Mutating a nanobody against a DUF4286 family protein

The target is a DUF4286 family protein from Betaproteobacteria: MKKFNFVVWSNPQPGTEEEYNAWYTNQHLADVLKVPGFVAAQRFKLAQAESALPGRYLAIYEMETDDPEAALAELFRRSGTAEMPLNAALDMNTISTALFAAITDKVAGGATTDLVSTKTSR

The starting nanobody, numbered sequentially along its chain, is: QVQLQESGGGLVQAGGSLRLSCAASGSISSINLMGWYRQAPGKQRELVAVIFPDLGLYADSVKGRFTISRDNAKNTVYLQMDSLRPEDTAVYYCNATVGFENRLDYWGQGTQVTVSS

Here is the predicted structure of the unmutated complex.
């Protein structure tokens, strides 16, 4: 299967940050991970005082699928229904999204190949 | 309530291009998905393209020929239709989904696209 990241920038409505974060973390991530092809999720908050980025919050969804458009179509079909309720604290007008295809495997920091063990087959 | 106003339909020769527009008005702050559907005579309405909010998804029959885009400042979604074929002849409907938990669909009145061979 192919690997992708679906990336979502978003903001809470003014004055609703706690409600927005509680819904997103405690309910929404799980609802998205029920969609076939979505395998992991992590949320981030902007750690800098200023940014030209579209939002103060970021969600990264890891996807494993041979058809990412079909997986996203199913996500969009569920969004705003009882299967995937949204919260009114989410500012719909400031959401931005992007889909990225993996072009490498994950490369871990500090990992090394055994210096005395290499593949010698020809 | 959300009102959708389509424009841009018409008659075009095969291989030609059209650009459809759909302007949304009313209670638009909770729109989460906009898109285009089409219905040819004697056929069921079918999805053409949707946009959320920056990512467009397309039916296989139109990929590489049609492009959906959105102007958030104008609350308007566009469908650029290139390399048109007679099989694209249909009434094209704009759709918007609204709501957080009990999602509602709103539809435009439709605009006719006719592609002559």
């Amino acid at each position: 299967m192919k690997k992708f990241n679906f990336v979502v920038w978003s903001n809470p409505q003014p004055g609703t940050e706690e409600e927005y974060n509680a819904w997103y973390t405690n309910q929404h991530l799980a609802d998205v991970l029920k969609v076939p092809g979505f395998v992991a999720a992590q949320r981030f908050k902007l750690a800098q005082a200023e940014s030209a980025l579209p939002g103060r919050y970021l969600a990264i969804y890891e996807m494993e699928t041979d058809d990412p458009e079909a997986a996203l179509a199913e996500l969009f079909r569920r969004s705003g229904t009882a299967e995937m309720p949204l919260n009114a604290a989410l500012d719909m007008n400031t959401i931005s999204t992007a889909l990225f295809a993996a072009i490498t495997d994950k490369v871990a920091g500090g990992a090394t190949t055994d210096l005395v063990s290499t593949k010698t087959s020809r | 309530q959300v009102q959708l106003q389509e424009s841009g339909g018409g008659l075009v020769q095969a291989g030609g291009s059209l650009r459809l527009s759909c302007a949304a008005s009313g209670s638009i702050s909770s729109i989460n998905l906009m898109g285009w559907y089409r219905q040819a005579p004697g056929k069921q309405r079918e999805l053409v393209a949707v946009i959320f909010p920056d990512l467009g998804l397309y039916a296989d029959s139109v990929k590489g020929r049609f492009t959906i885009s959105r102007d958030n400042a104008k609350n308007t979604v566009y469908l650029q239709m290139d390399s048109l074929r007679p099989e694209d002849t249909a009434v094209y409907y704009c759709n918007a989904t609204v709501g957080f938990e009990n999602r509602l669909d709103y539809w435009g009145q439709g605009t006719q696209v006719t592609v002559s061979s």

All structures and effects on binding here are computed predictions, not measurements.

Problem: Does p.Pro53Ala impair the nanobody's binding?

Solution: No, predicted binding improves, and this mutant becomes the running best. In the binder's CDR2 loop, proline touches target Ile95 and Thr97, whereas alanine touches only Ile95. Binder Phe52 gains target Ile95 and binder Leu55 gains target Phe76, although Phe52 loses a backbone hydrogen bond to target Thr97 and binder Phe100 leaves target Met92. Removing proline's rigid ring may let the loop settle more comfortably.

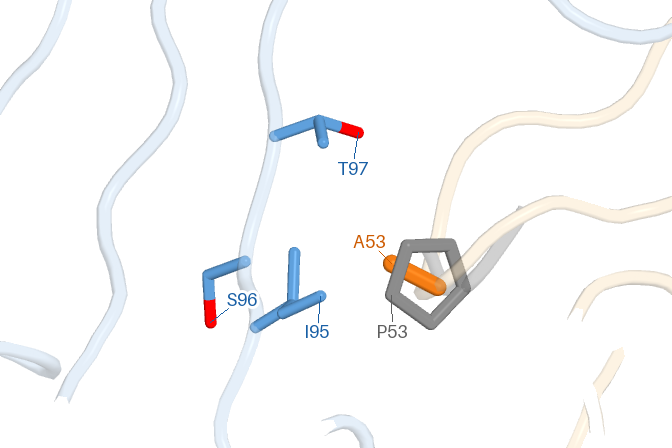
The p.Pro53Ala site is shown with target Ile95, Ser96 and Thr97, with the old side chain gray, the new one orange and the target blue. Only one of the repeated predictions is pictured each time, with dashes for its possible hydrogen bonds; the discussion ignores those that don't recur across predictions.

Problem: What is the verdict on p.Leu33Asn + p.Arg103Gly?

Solution: Detrimental, by prediction, so neither is kept. In CDR1, Leu33 rests against target Phe76; asparagine hydrogen-bonds to that residue's backbone instead. In CDR3, Arg103 bonds to the backbone of target Phe76, Arg77 and Ser79, while glycine retains only the backbone bond to target Gly80. Lost hydrophobic cover at 33 or lost reach at 103 could be responsible.

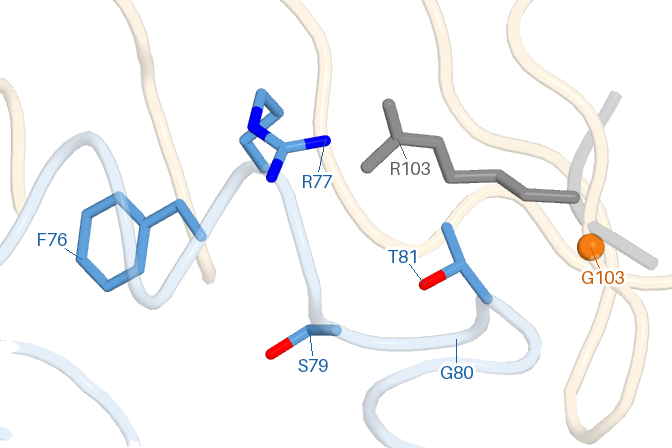
The p.Arg103Gly site is shown with target Phe76, Arg77, Ser79, Gly80 and Thr81.

Problem: What does p.Leu55Trp + p.Phe100Leu do to binding?

Solution: It severely impairs predicted binding and is discarded. Binder Leu55 normally nestles against target Phe6, Leu72 and Phe76, and binder Phe100 against target Leu86, Asn87 and Ala88. The model cannot place this mutant reliably, so there are no new contacts to explain the result.

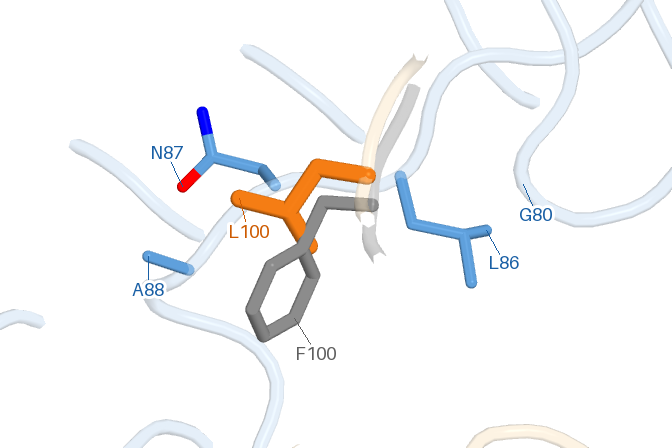
The p.Phe100Leu site is shown with target Gly80, Leu86, Asn87 and Ala88.

Problem: Does p.Phe100Tyr + p.Glu101Lys impair binding?

Solution: No; predicted binding is left intact, and the running best stands. Both CDR3 residues keep their contacts, including backbone hydrogen bonds to target Leu86 and Ala82, respectively. Lysine touches target Pro85 just as glutamate does, suggesting that charge matters little here.

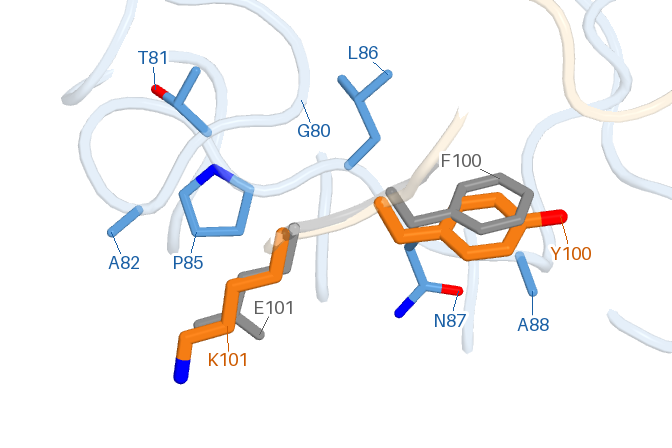
The p.Phe100Tyr + p.Glu101Lys sites are shown with target Ala82, Pro85, Leu86, Asn87 and Ala88.

Problem: What is the verdict on p.Ile28Met + p.Arg103Thr?

Solution: Detrimental in the model, so the pair is dropped. Binder position 28, in CDR1, has no lasting target contact either way. Threonine at 103 engages only target Gly80, giving up arginine's bonds along the neighboring target backbone. Its short reach is the likelier cause, though the pairing prevents certainty.

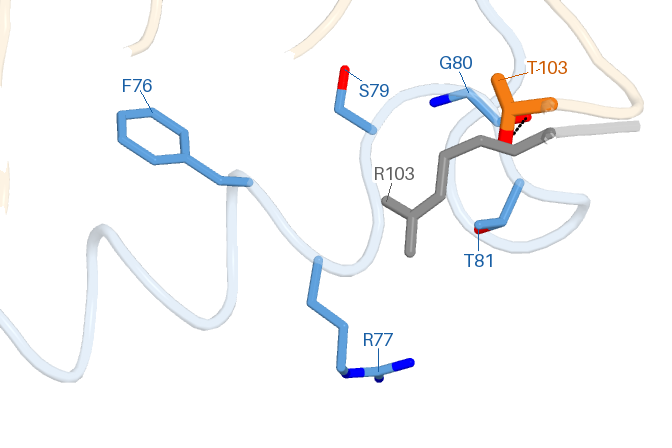
The p.Arg103Thr site is shown with target Phe76, Arg77, Ser79, Gly80 and Thr81.

Problem: What does p.Ala53Phe + p.Leu55His do to binding?

Solution: It impairs predicted binding and is not kept. Phe53 adds target Met92 to its Ile95 contact, and His55 trades target Phe6 for Leu99. Meanwhile, binder Phe52 comes away from target Ile95 and Thr97. A bulky neighbor may displace it, or polar histidine may suit the hydrophobic patch poorly.

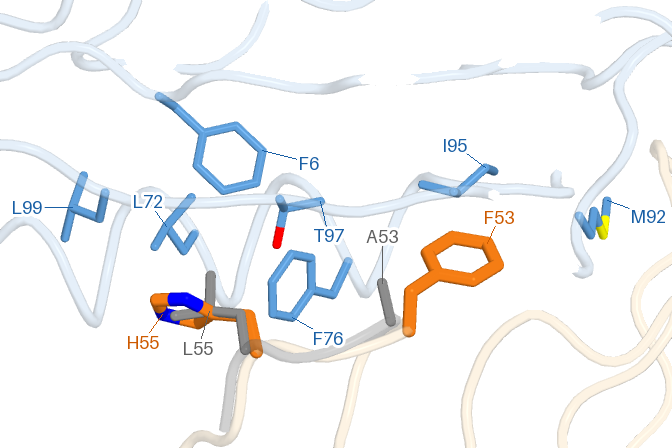
The p.Ala53Phe + p.Leu55His sites are shown with target Phe6, Leu72, Phe76, Met92, Ile95 and Leu99.

Problem: Does p.Glu101Tyr impair binding?

Solution: Yes, predicted binding is impaired, so glutamate stays. Tyrosine preserves the backbone bond to target Ala82 and the contact with target Pro85, and even adds packing against Ala82. These contacts do not explain the decline.

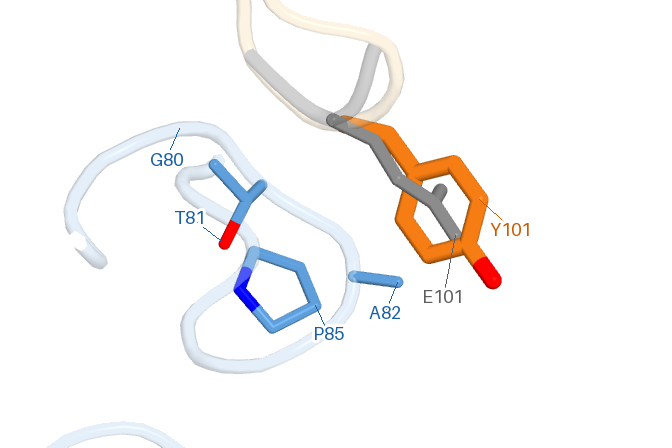
The p.Glu101Tyr site is shown with target Gly80, Thr81, Ala82 and Pro85.

Problem: What is the verdict on p.Phe100Tyr alone?

Solution: Neutral, by prediction, and it is not adopted. Tyrosine keeps phenylalanine's hold on target Leu86, Asn87 and Ala88 and also reaches Met92. Either aromatic ring seems to suit this target loop.

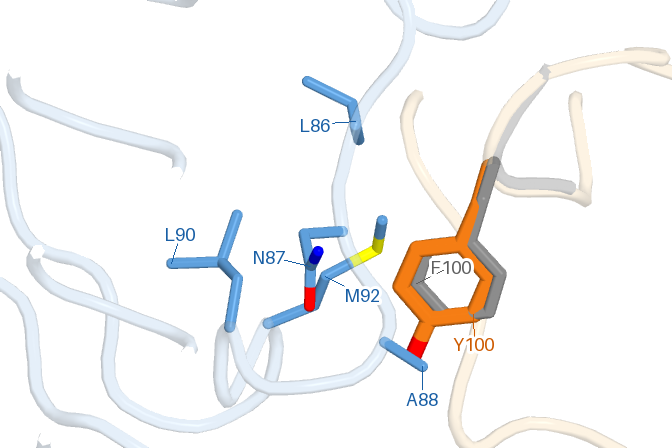
The p.Phe100Tyr site is shown with target Leu86, Asn87, Ala88, Leu90 and Met92.

Problem: What does p.Asp54Tyr do to binding?

Solution: It impairs predicted binding, so aspartate stays. In the running best, this CDR2 residue hydrogen-bonds to both the backbone and side chain of target Thr97. Tyrosine loses those bonds and merely leans on target Ser96. This spot on the target strand appears to need a compact polar partner.

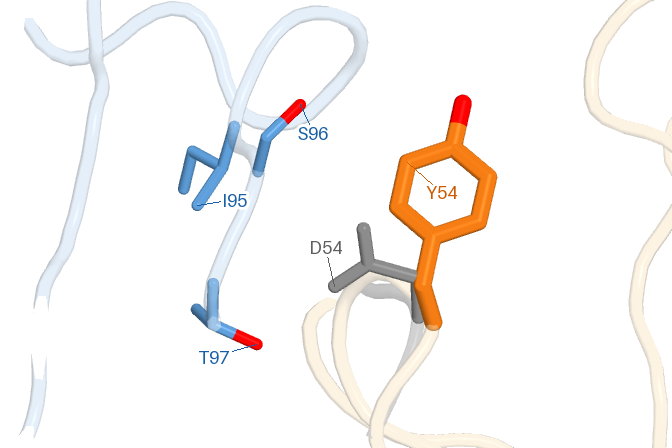
The p.Asp54Tyr site is shown with target Ile95, Ser96 and Thr97.

Problem: Does p.Leu55Phe + p.Gly99Met impair binding?

Solution: Yes, the model predicts weaker binding, and both are discarded. Phe55 exchanges target Phe76 for Leu99. In CDR3, Gly99 only grazes the target, whereas methionine presses against target Ser79, Leu86 and Met92. Binder Phe100 loses its backbone bond to target Leu86, perhaps crowded by the new side chain. Binder Asp60 also approaches target Asp67, a potentially repulsive pairing.

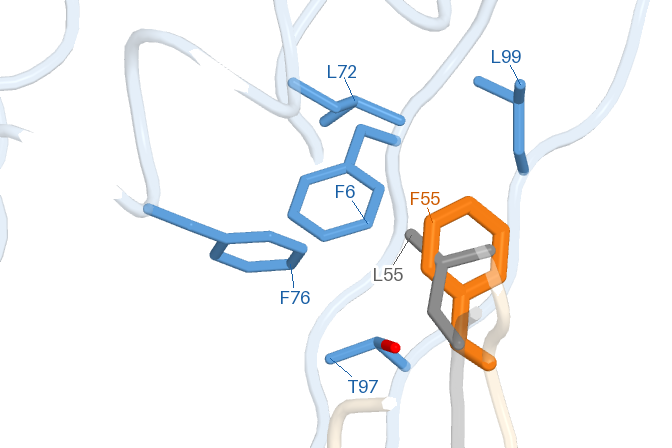
The p.Leu55Phe site is shown with target Phe6, Leu72, Phe76, Thr97 and Leu99.

Problem: What is the verdict on p.Tyr58Ser?

Solution: Neutral in the model, so the running best is unchanged. Either residue at this CDR2 position only brushes target Glu69, so the ring probably contributes little. Binder Leu55 loses contact with target Leu72 without evident cost.

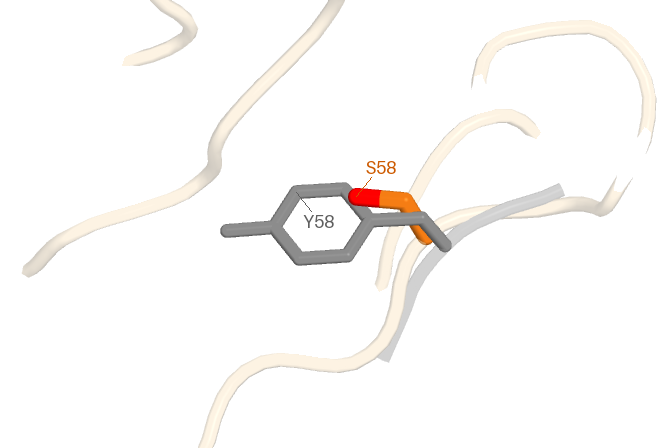
The p.Tyr58Ser site is shown, with no target residue close enough to draw.

Problem: What does p.Ser29Thr do to binding?

Solution: It leaves predicted binding essentially unchanged and is not kept. This CDR1 position scarcely reaches target Met92 before or after, so the added methyl group probably has little to meet.

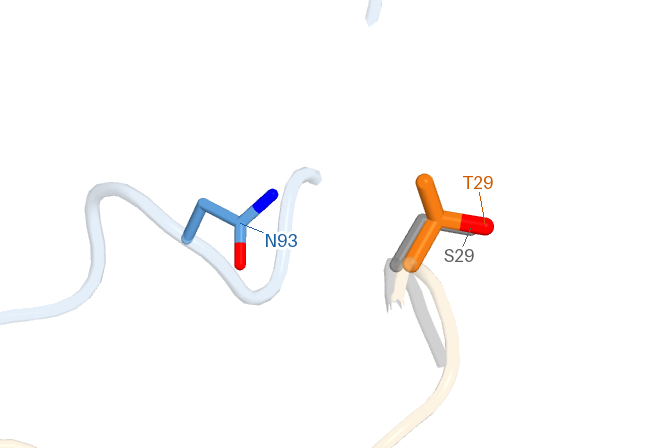
The p.Ser29Thr site is shown with target Asn93.

Problem: Does p.Asn32Phe + p.Asp54Asn impair binding?

Solution: No, predicted binding improves, and both join the running best. In CDR1, Asn32 touches only target Met92, while phenylalanine spreads across Ser79, Gly80, Leu86 and Met92. Asn54 preserves the hydrogen bonds to target Thr97 without aspartate's charge. Filling a partly hydrophobic space with a ring is a plausible benefit, but neither mutation is tested alone.

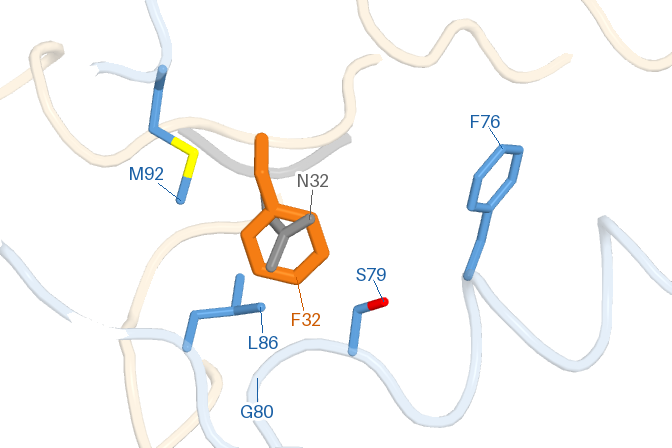
The p.Asn32Phe site is shown with target Phe76, Ser79, Gly80, Leu86 and Met92.

Problem: What is the verdict on p.Asn54Val + p.Phe100Leu?

Solution: Strongly detrimental, by prediction, so neither is kept. Valine's side chain cannot hydrogen-bond, and the links to target Thr97 disappear. Leu100 keeps the backbone bond to target Leu86 but falls short of Met92. Both losses may contribute, and the first echoes p.Asp54Tyr.

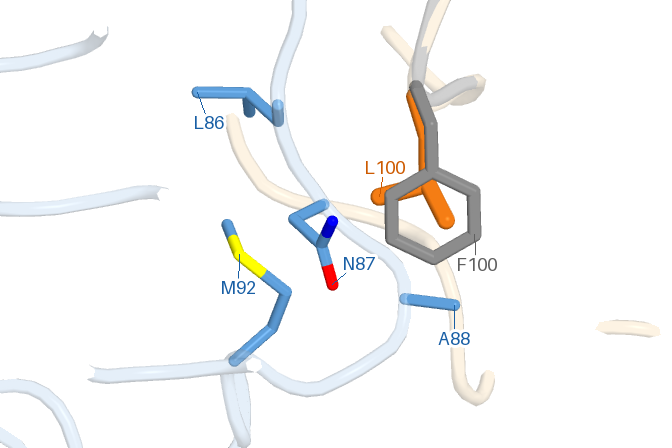
The p.Phe100Leu site is shown with target Leu86, Asn87, Ala88 and Met92.

Problem: What does p.Ser29Gly do to binding?

Solution: It leaves predicted binding about the same, and serine stays. Glycine, like serine, makes only glancing contact with target Met92, again suggesting a peripheral position.

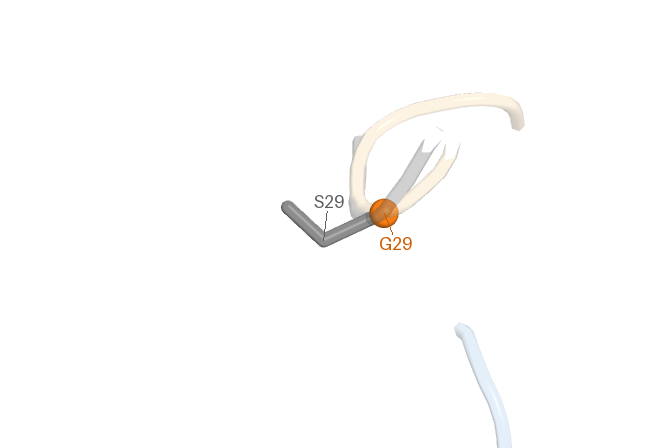
The p.Ser29Gly site is shown, with no target residue near enough to draw.

Problem: Does p.Leu33Ile + p.Arg103Leu impair binding?

Solution: Yes, predicted binding is severely impaired, and the pair is dropped. Ile33 still touches target Phe76. Leu103 touches only target Gly80 and loses all of arginine's hydrogen bonds, including the backbone link to Gly80. Binder Phe32 also leaves that glycine. Branched leucine may fit poorly here, although isoleucine could share the blame.

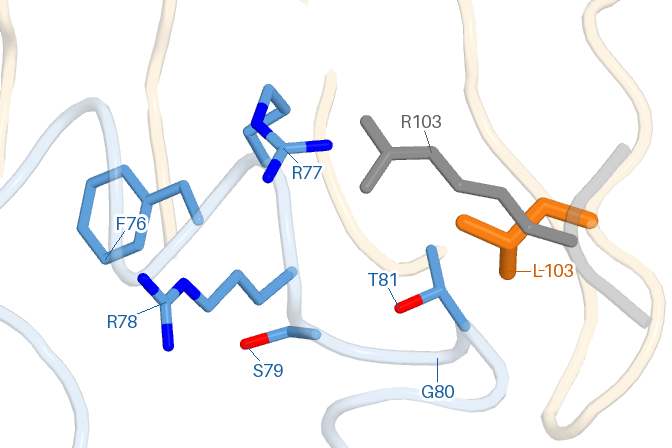
The p.Arg103Leu site is shown with target Phe76, Arg77, Ser79, Gly80 and Thr81.

Problem: What is the verdict on p.Phe100Tyr + p.Arg103Met?

Solution: Beneficial in the model, and both enter the running best. Tyr100 keeps the old contacts and now touches target Leu90 and hydrogen-bonds to its backbone. Met103 gives up arginine's side-chain bonds but keeps the backbone link to target Gly80 and lies against Ser79, Gly80 and Leu86. Binder Phe32 shifts from target Gly80 to Phe76. A long, flexible side chain at 103 can apparently replace polar bonds with packing. Tyrosine alone was neutral in an earlier background, so the gain may depend on the combination.

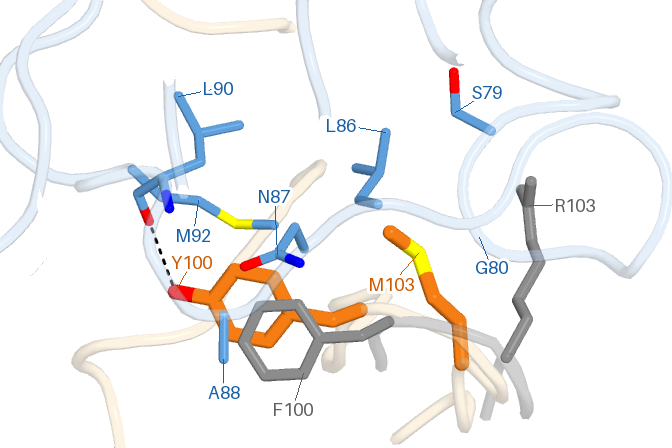
The p.Phe100Tyr + p.Arg103Met sites are shown with target Ser79, Gly80, Leu86, Leu90 and Met92.

Problem: What does p.Gly99Ile + p.Tyr100Phe do to binding?

Solution: It greatly impairs predicted binding and is discarded. Ile99 gains packing against target Leu86 and Met92, but Phe100 lacks tyrosine's hydrogen bonds to target Leu86 and Leu90. Binder Met103 loses its bond to target Gly80, and binder Glu101 leaves target Pro85. As with methionine, bulk at 99 may push CDR3 out of place, though the missing hydroxyl could also matter.

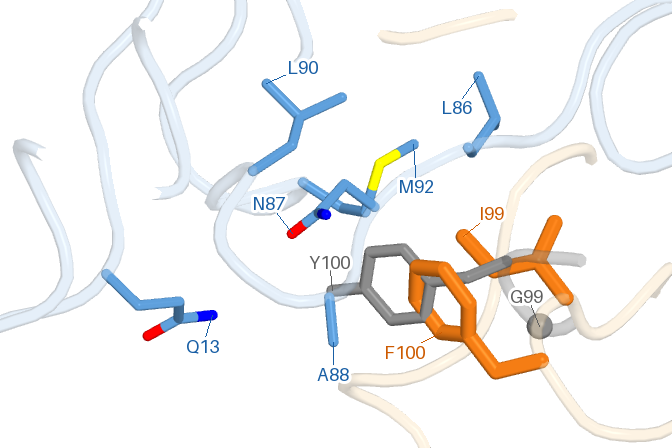
The p.Gly99Ile + p.Tyr100Phe sites are shown with target Gln13, Leu86, Asn87, Ala88, Leu90 and Met92.

The best design overall carries p.Asn32Phe + p.Pro53Ala + p.Asp54Asn + p.Phe100Tyr + p.Arg103Met. It is predicted to bind far better than the start, with a confidently modelled interface.

Its sequence is: QVQLQESGGGLVQAGGSLRLSCAASGSISSIFLMGWYRQAPGKQRELVAVIFANLGLYADSVKGRFTISRDNAKNTVYLQMDSLRPEDTAVYYCNATVGYENMLDYWGQGTQVTVSS

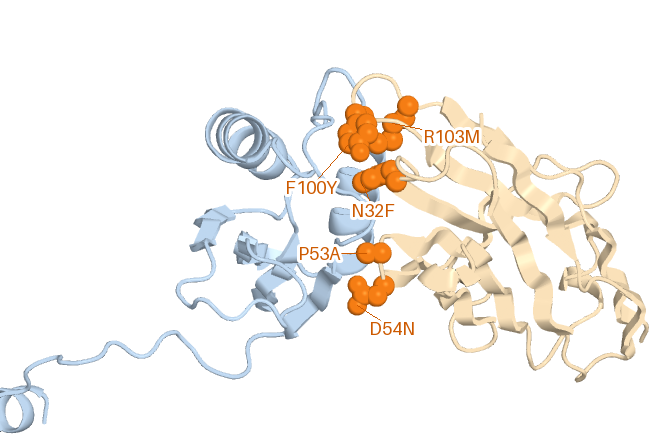
The whole final complex is shown with the target pale blue, the binder pale orange and side chains that differ from the start as orange spheres.

For this target, the predictions favor hydrophobic cover around its Phe76, Leu86 and Met92, with hydrogen bonds anchoring the edges. Binder Phe32, Leu33, Phe52 and Leu57 surround target Phe76, binder Leu55 meets target Phe6, and framework Lys63 forms a salt bridge with target Glu69. In CDR2, the preference is for small alanine at 53 and asparagine or aspartate at 54, bonding to target Thr97. In CDR3, it is for glycine at 99, an aromatic ring at 100, and a long, unbranched residue at 103, with backbone bonds to target Leu86 and Gly80 preserved.

Binder positions 29 and 58 tolerate the changes tried. The predictions discourage tyrosine at 54 or 101 and, on evidence from paired mutations only, valine at 54, rings at 53 or 55, bulk at 99, leucine at 100, replacing Leu33, and short or branched residues at 103. Extra contacts are a poor bargain when the neighboring anchors are lost.